The site on ribosome-binding factor A from the Parcubacteria group posed a mixed chemical problem. Aromatic and aliphatic side chains lay among charged ones, across several strands and a neighbouring helix, so a nanobody covering the greasy patches also had to accommodate the charges between them. All structures and binding outcomes here were computed, and none came from an assay.

Target sequence: MRKLGNEPLKINDSPANRRLPKLESLLRSEVGSAMERELELPGGALLTITSVKVLPDLSQTRIGVSILPTEKQDQVFKILISATANLQRIVNRRLKLYRVPRLSFYFDDSLEKADKIDRLLDNLSTK

Starting nanobody: QVQLVESGGGLVQPGRSLRLSCAASGYNIRYAILAWYRQAPGKQRELVASIDPGGSTEYADSVKGRFTISRDNGKNTVYLQMNSLKPEDTAVYYCNVWFLDYWGQGTQVTVSS

The predicted pose of the binder on its target:
């Protein structure tokens, strides 16, 4: 049970559970745009948002990302982490909300796993 | 397969300190959001502290200023330093990696005089 005394939700007065998917969709779009404009990725690198979840108390937005190719994962993730404060500032300005949840990025290896499975399936095919 | 092993719990007197550890294997915590939760008898599991890959932390109001979450990426381990312990902190403590629905067995912390 969430403790009493957490700050109230800032988007609207509706119950948080019914409005979180809308806020998550908005943040996914705005963070994605900010990443495209602000991040300078090494050539050939792909950075993809795989999940956006806002905590019910609006303290954090947890954003999963996947990075390919594998050898660039650490470099790209470091770029993302170093840029987090700037991305936060941009999203705050564009959304003009009283309080935008803090952005927290984590790595999700789902694209790497899917790509590996596709390669294994291709290798099983005969020509 | 991801494994999380909590340790460091025990029975202590009020005002004392404990340091909990959670050793992870099968996943590199450098990229993870990590958390400590606790569950007291008859209560729901609650978030105590979290730390993201950038080093940003969050704390439940009831522990803010007394507990510190930290990580050692080289040891693939997350810690919870618990100072000024109170009887209300008595619970089983669990660590968790965000997006994985995996919970270890937890470690019991009991604070009583």
């Amino acid at each position: 049970m969430r403790k009493l005394g957490n700050e109230p939700l800032k988007i609207n007065d509706s119950p948080a559970n019914r409005r979180l998917p809308k806020l998550e969709s908005l943040l996914r779009s705005e963070v994605g745009s900010a990443m495209e404009r602000e991040l300078e990725l090494p050539g050939g690198a792909l950075l993809t948002i795989t999940s956006v979840k806002v905590l019910p108390d609006l303290s954090q937005t947890r954003i999963g990302v996947s990075i390919l190719p594998t050898e660039k994962q650490d470099q790209v993730f470091k770029i993302l982490i170093s840029a987090t404060a700037n991305l936060q500032r941009i999203v705050n300005r564009r959304l003009k909300l009283y309080r935008v949840p803090r952005l927290s990025f984590y790595f999700d290896d789902s694209l790497e796993k899917a790509d590996k499975i596709d390669r294994l399936l291709d290798n099983l095919s005969t020509k | 397969q991801v494994q999380l092993v909590e340790s460091g719990g025990g029975l202590v007197q009020p005002g004392r300190s404990l340091r909990l550890s959670c050793a992870a294997s099968g996943y590199n915590i450098r990229y993870a959001i990590l958390a400590w939760y606790r569950q007291a008898p008859g209560k729901q599991r609650e978030l105590v502290a979290s730390i993201d890959p950038g080093g940003s932390t969050e704390y439940a109001d009831s522990v803010k200023g007394r507990f510190t979450i930290s990580r050692d990426n080289g040891k693939n381990t997350v810690y919870l330093q618990m100072n000024s312990l109170k009887p209300e902190d008595t619970a089983v403590y669990y660590c968790n990696v965000w997006f994985l629905d995996y919970w270890g067995q937890g470690t019991q912390v009991t604070v009583s005089s």

Numbering ran sequentially along each chain, with no antibody scheme. In the starting model, the binder's CDR1 met target Asp74, Phe77 and the backbone of Phe107, CDR2 reached Arg102 and Ser104, and CDR3 lay over Lys53, Arg62 and Tyr106. Each mutant was built from the incumbent, the best design so far, and compared with it.

The first mutant combined A32Q in CDR1 with P53V and G54L in CDR2, and its affinity improved in silico. The pose shifted. Gln32 hydrogen-bonded to the backbone of target Phe107, where alanine had only grazed Tyr106. Val53 kept proline's contact with target Phe77 and traded Phe105 for Ile81, while Leu54 covered Ile81 and Thr84, which glycine had left largely bare. Better nonpolar coverage of the helix and the new backbone bond could both have helped. This became the incumbent.

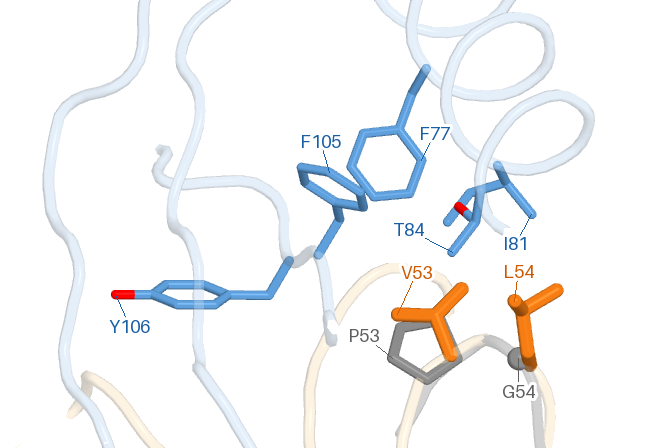
P53V and G54L near target Phe77, Ile81 and Thr84, with the old binder laid onto the new pose, old side chains gray, new ones orange and target residues blue. Dashes in these pictures mark polar contacts in a single prediction; the discussion ignores those that don't recur across predictions.

Predicted binding after I33P and V53I was far worse than the incumbent's. No reliable pose emerged. Ile33 had rested against target Arg62 and Tyr106, and Val53 against Phe77 and Ile81. Proline removes a backbone NH and restricts the chain, so it may have distorted CDR1, but the two mutations could not be separated.

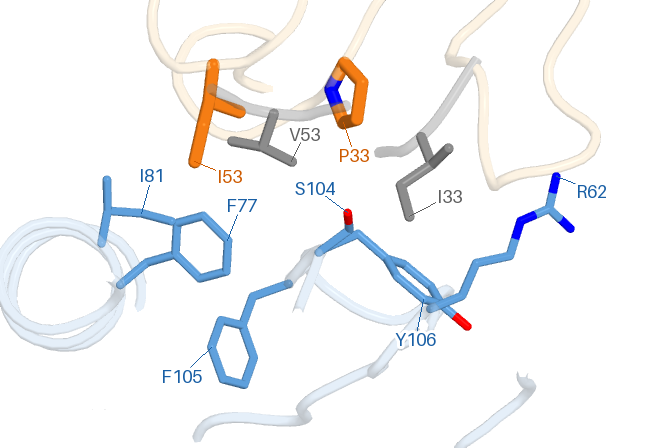
V53I and I33P with target Arg62, Phe77, Ile81 and Tyr106.

Carrying G26W and W98E, the nanobody was predicted to be a far weaker binder. Position 26 made no lasting contact as either residue. In CDR3, Trp98 had covered target Lys53, Arg62 and Tyr106 and hydrogen-bonded to the tyrosine, whereas Glu98, in a shifted pose, offered only a salt bridge to Arg62. An ion pair apparently could not replace that broad packing.

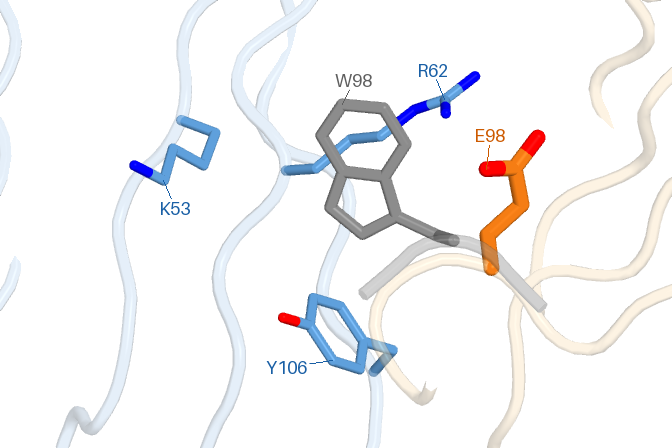
W98E beside target Lys53, Arg62 and Tyr106.

In silico, the affinity of the Q32E, V53A, F99W mutant fell steeply. Its placement was too uncertain to read contacts from. The mutations altered Gln32's bond to the target Phe107 backbone, Val53's helix contact and Phe99's packing on target Tyr106, and any of them might have been responsible.

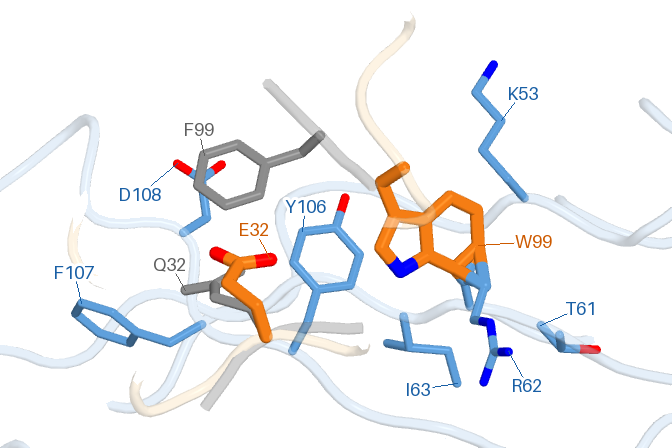
F99W and Q32E near target Tyr106, Phe107 and Asp108.

Modelled binding after S56N, W98F and F99N was better than the incumbent's. Asn56 lay against target Arg102 as serine had. Phe98 gave up tryptophan's hydrogen bond but still covered target Lys53, Arg62 and Tyr106, and Asn99 both packed against Tyr106 and hydrogen-bonded to it. The two CDR3 positions seemed to have divided the nonpolar and polar work between them. All three mutations were carried forward.

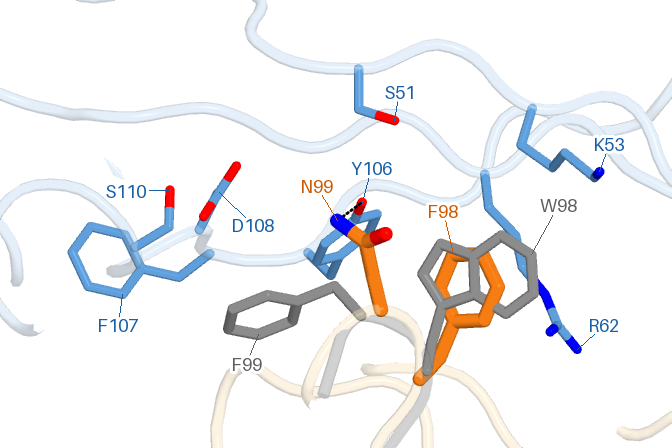
W98F and F99N with target Lys53, Arg62 and Tyr106.

With Y31W and D52W, the binder was expected to be much weaker. Trp31 retained tyrosine's bonds to target Asp74 and the Phe107 backbone. Trp52 lost aspartate's hydrogen bond to target Ser104 and spread onto Leu55, Gln60 and Arg62. The pose moved, binder Arg30 left Asp74 and came close to the like charge of Lys78, and Val53 came off Phe77. Two bulky indoles may have pushed the loops out of register.

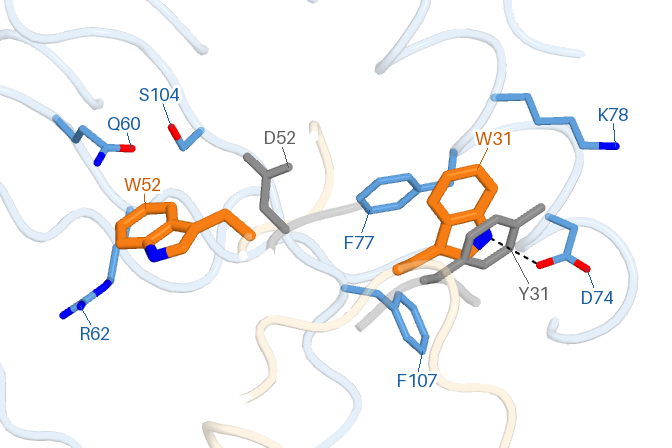
Y31W and D52W among target Arg62, Asp74, Phe77, Lys78 and Ser104.

The computed affinity of the R30F, Y31N, F98I mutant was on par with the incumbent's. Phe30 and Asn31 abandoned the salt bridge and hydrogen bond to target Asp74, though Asn31 kept the Phe77 contact and the backbone pairing with Phe107. Of phenylalanine's three partners, Ile98 reached only Arg62. The contacts did not explain why these losses cost so little. The incumbent stayed, as it did after every tie.

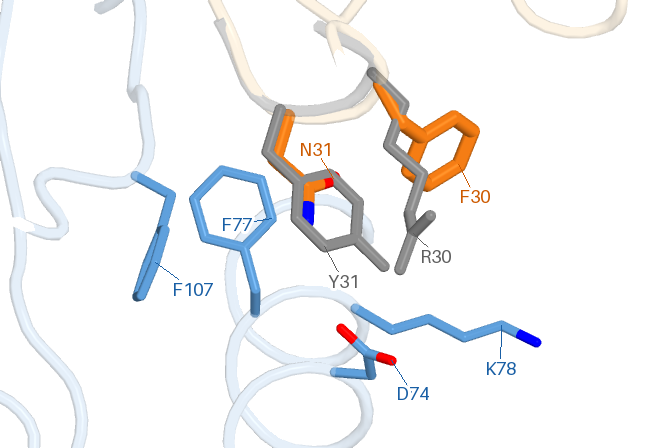
Y31N and R30F near target Asp74, Phe77 and Phe107.

Predicted binding after D52Y and L100F was also about level. Tyr52 exchanged the hydrogen bond to target Ser104 for one to Arg62 and packed against Gln60, Arg62 and Ser104. Phe100, like leucine, only brushed target Asp109. As the pose shifted, Val53 left target Phe77 and Glu58 lost its salt bridge to Arg102, so gains and losses may have cancelled.

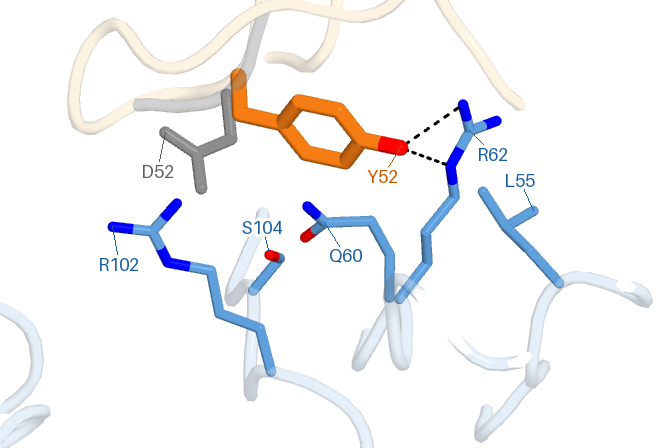
D52Y beside target Gln60, Arg62 and Ser104.

Carrying V53A, E58Y and N99F, the nanobody was modelled as a weaker binder. Ala53 scarcely reached target Phe77 and Ile81. In CDR2, Tyr58 packed against target Leu55, replacing a glutamate that had paired with Arg102 but sat near the like-charged Asp57. Phe99 added contact with target Asp108 and Ser110 and lost the hydrogen bond to Tyr106. Thinner helix packing and the missing bond were plausible costs.

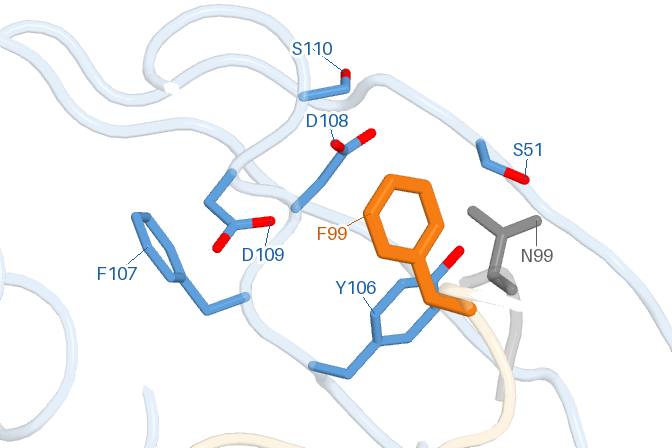
N99F near target Tyr106, Asp108 and Ser110.

In silico, affinity declined sharply for the I33Y, S50E, N56E mutant. The model could not settle on a pose. Ile33 and Ser50 had both touched target Arg62, and Asn56 had touched Arg102. Glutamates might have seemed natural partners for those arginines, but crowding by the longer side chains at 33 and 50 may have outweighed any attraction.

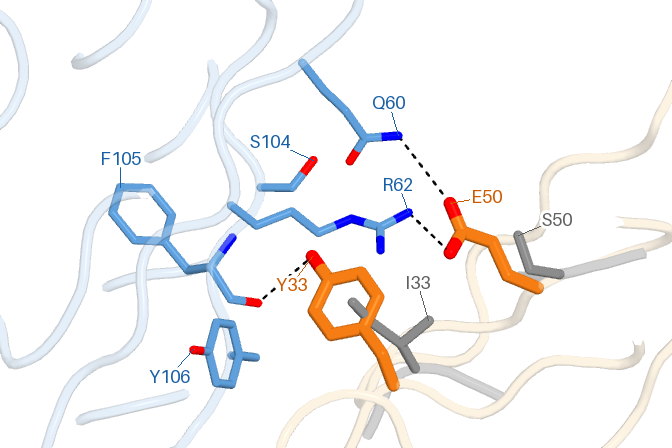
I33Y and S50E with target Arg62, Ser104 and Tyr106.

Computed binding after E58D, F98W and N99G matched the incumbent's. In a shifted pose, Asp58 kept the salt bridge to target Arg102, hydrogen-bonded to Gln60 and no longer sat close to Asp57, and binder Asp52 also paired with Arg102. Trp98 covered the same residues as phenylalanine, while Gly99 lost hold of target Tyr106. Better electrostatics in CDR2 perhaps offset that loss.

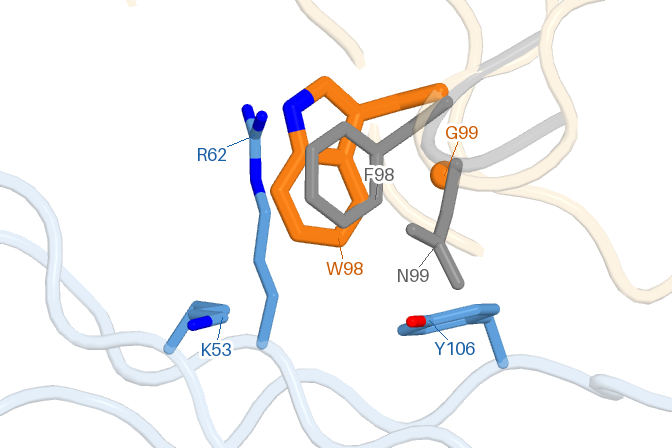
F98W and N99G near target Lys53, Arg62 and Tyr106, with the old binder laid onto the new pose.

With Y27L, I33V and E58R, the binder was predicted to be weaker. Leu27 lost tyrosine's hydrogen bond and packing with target Asp109, while Val33 kept isoleucine's partners. Arg58 reached target Leu55 and paired with Asp57, but gave up Arg102 and approached the positive Arg62. Reversing the charge thus swapped one repulsion for another. The pose also moved, and no single cause stood out.

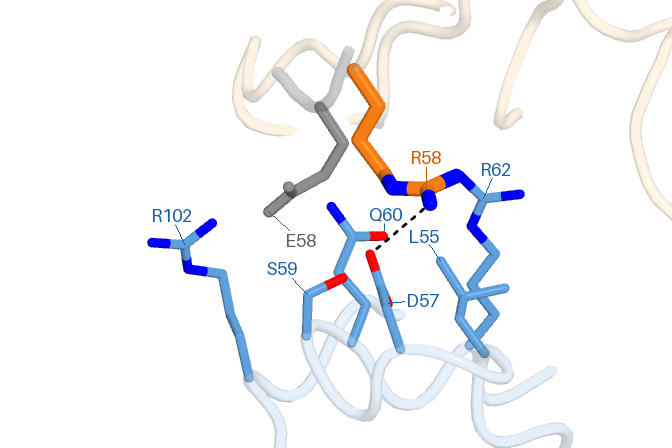
E58R among target Leu55, Asp57, Arg62 and Arg102.

The modelled affinity of the Y27H, F98N, N99Y mutant declined. His27 preserved the hydrogen bond to target Asp109. Asn98, however, touched only target Tyr106, and Tyr99 left that residue for Arg62. The pose shifted, breaking the bonds from binder Arg30 to Asp74 and from Ser50 to Arg62. The aromatic and the amide in CDR3 did not appear to be interchangeable.

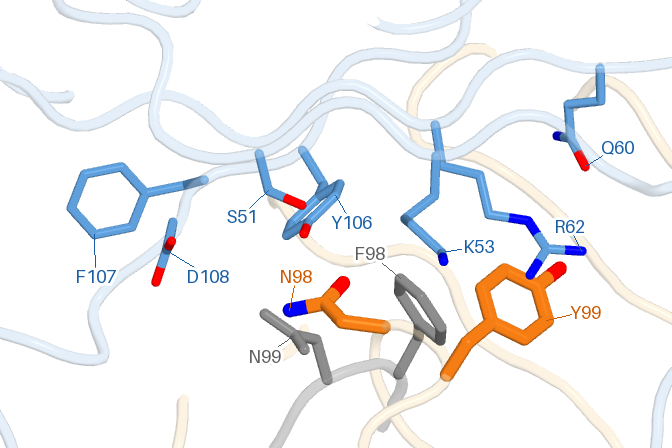
F98N and N99Y beside target Lys53, Arg62 and Tyr106.

Expected binding after Q32R, L54Q and F98Y was on par with the incumbent's. Arg32 kept the bond to the target Phe107 backbone and added packing there. Gln54 covered target Ile81 and Thr84 as leucine had, suggesting that reach mattered more than strict hydrophobicity. Tyr98 held target Arg62 and Tyr106 but not Lys53.

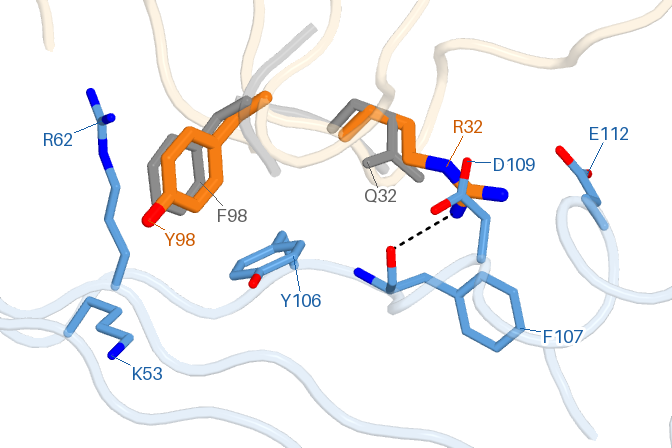
F98Y and Q32R with target Lys53, Arg62, Tyr106 and Phe107.

Carrying L54G, E58Y and F98W, the nanobody was computed to bind more weakly. Gly54 uncovered target Ile81 and Thr84, Tyr58 again traded the Arg102 salt bridge for Leu55, and Trp98 touched Arg62 and Tyr106 but missed Lys53. Since tryptophan had been tolerated earlier, the bare helix was a likely contributor.

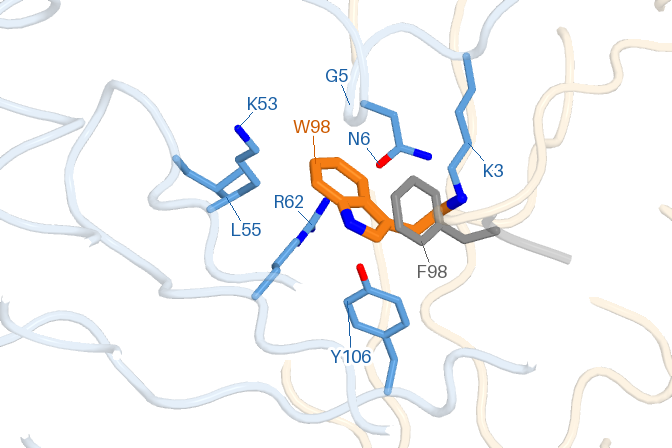
F98W near target Lys53, Arg62 and Tyr106.

In silico, the affinity of the I33L, F98D, Y102F mutant dropped far below the incumbent's. Leu33 kept isoleucine's partners, and binder Phe102 lacked the hydroxyl that had bonded to target Lys113. Asp98 formed a salt bridge with target Arg62 in place of packing on Lys53, Arg62 and Tyr106. This echoed W98E and strengthened the inference that an acid was a poor fit here.

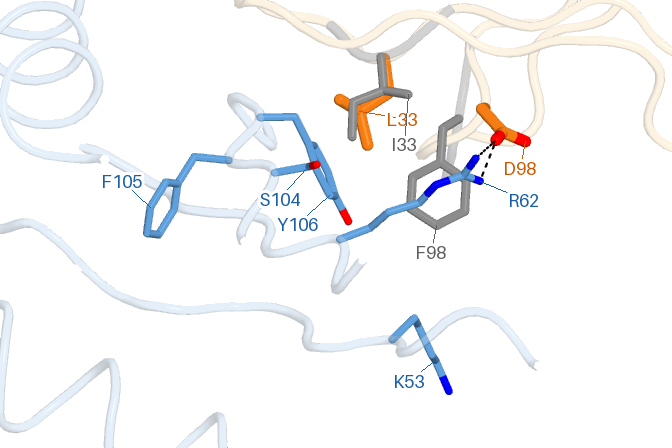
I33L and F98D with target Lys53, Arg62 and Tyr106.

Predicted binding after E58Y and L100T was better than the incumbent's. The pose shifted, and Tyr58 packed against target Leu55, shedding both the Arg102 salt bridge and the repulsion from Asp57. Thr100 made no lasting contact, where leucine had grazed target Asp109. E58Y had appeared in two losing mutants, but each had also trimmed a helix contact at 53 or 54. With those intact, the exchange seemed favorable, although L100T may have contributed. This became the incumbent.

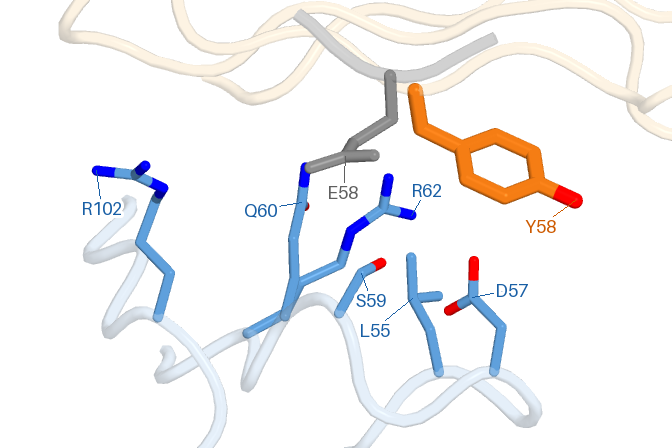
E58Y among target Leu55, Asp57 and Arg102.

With Y31F, V53P and F98Y, the binder was predicted to be no different. Phe31 lost the hydrogen bond to target Asp74 but kept its packing and the backbone pairing with Phe107. Pro53 held target Phe77 without Ile81, and Tyr98 let go of Lys53. A new backbone hydrogen bond from binder Thr57 to target Gln60 may have compensated.

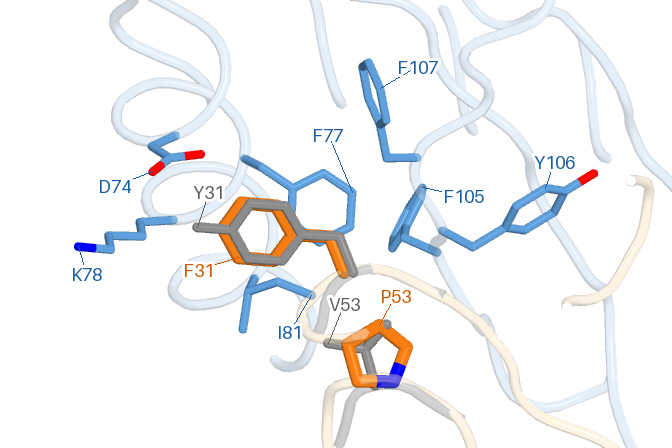
Y31F and V53P near target Asp74, Phe77, Ile81 and Phe107.

The computed affinity of the Y27M, Y58R, F98Y mutant was level with the incumbent's. Met27 dropped what had become a marginal contact with target Asp109, and Tyr98 again missed Lys53. Arg58 kept the packing on target Leu55 and bonded to Asp57 and Ser59, but lay near Arg62, while binder Arg30 lost its salt bridge to Asp74. The polar changes appeared to balance.

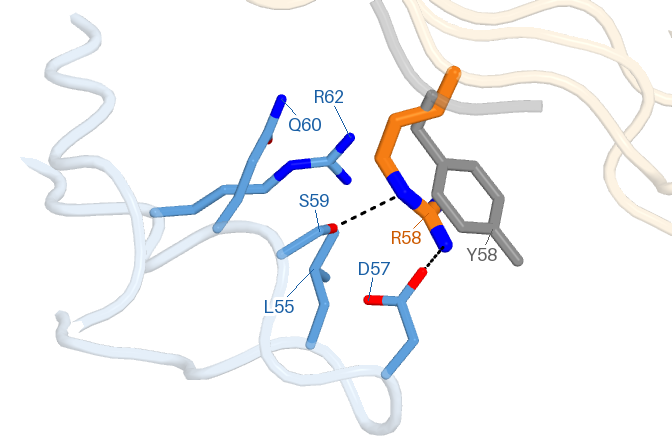
Y58R beside target Leu55, Asp57, Ser59 and Arg62.

The best design overall carried A32Q, P53V, G54L, S56N, E58Y, W98F, F99N and L100T. Its interface was modelled with confidence, and it was predicted to bind far better than the starting nanobody.

Final sequence: QVQLVESGGGLVQPGRSLRLSCAASGYNIRYQILAWYRQAPGKQRELVASIDVLGNTYYADSVKGRFTISRDNGKNTVYLQMNSLKPEDTAVYYCNVFNTDYWGQGTQVTVSS

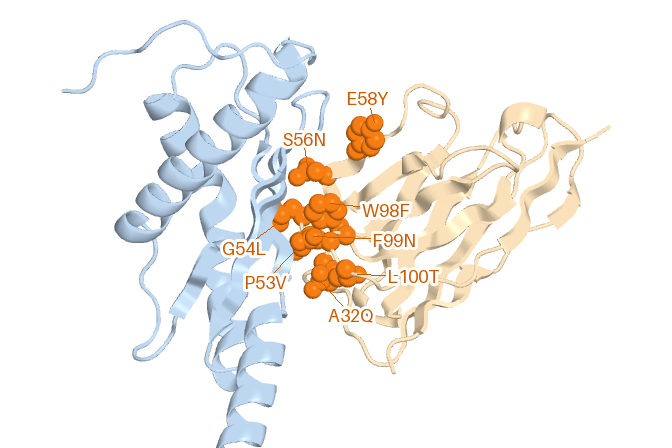
The whole final complex, with the target pale blue, the binder pale orange and side chains that differ from the start as orange spheres.

Although mutations always came in groups, the predictions favored a recognizable interface. In CDR1, binder position 31 paired with the backbone of target Phe107 and packed on Phe77, with a hydrogen-bond donor at 32 addressing the same backbone. The side-chain bonds to target Asp74 looked dispensable. Isoleucine suited position 33 against target Arg62 and Tyr106, and every mutant replacing it fared worse.

In CDR2, the models favored valine at 53 and a side chain as long as leucine or glutamine at 54 to cover target Phe77, Ile81 and Thr84. Ser50 and Asp52 bonded to target Arg62 and Ser104, Asn56 lay against Arg102, and Tyr58 packed on Leu55 without a charge to conflict with Asp57 or Arg62. In CDR3, they favored phenylalanine at 98 across target Lys53, Arg62 and Tyr106, beside an asparagine at 99 bonding to that tyrosine, though other large hydrophobic residues at 98 were tolerated. The predictions argued against acids at 98, alanine at 53, glycine at 54, tryptophans at both 31 and 52, and giving up broad packing for a lone salt bridge.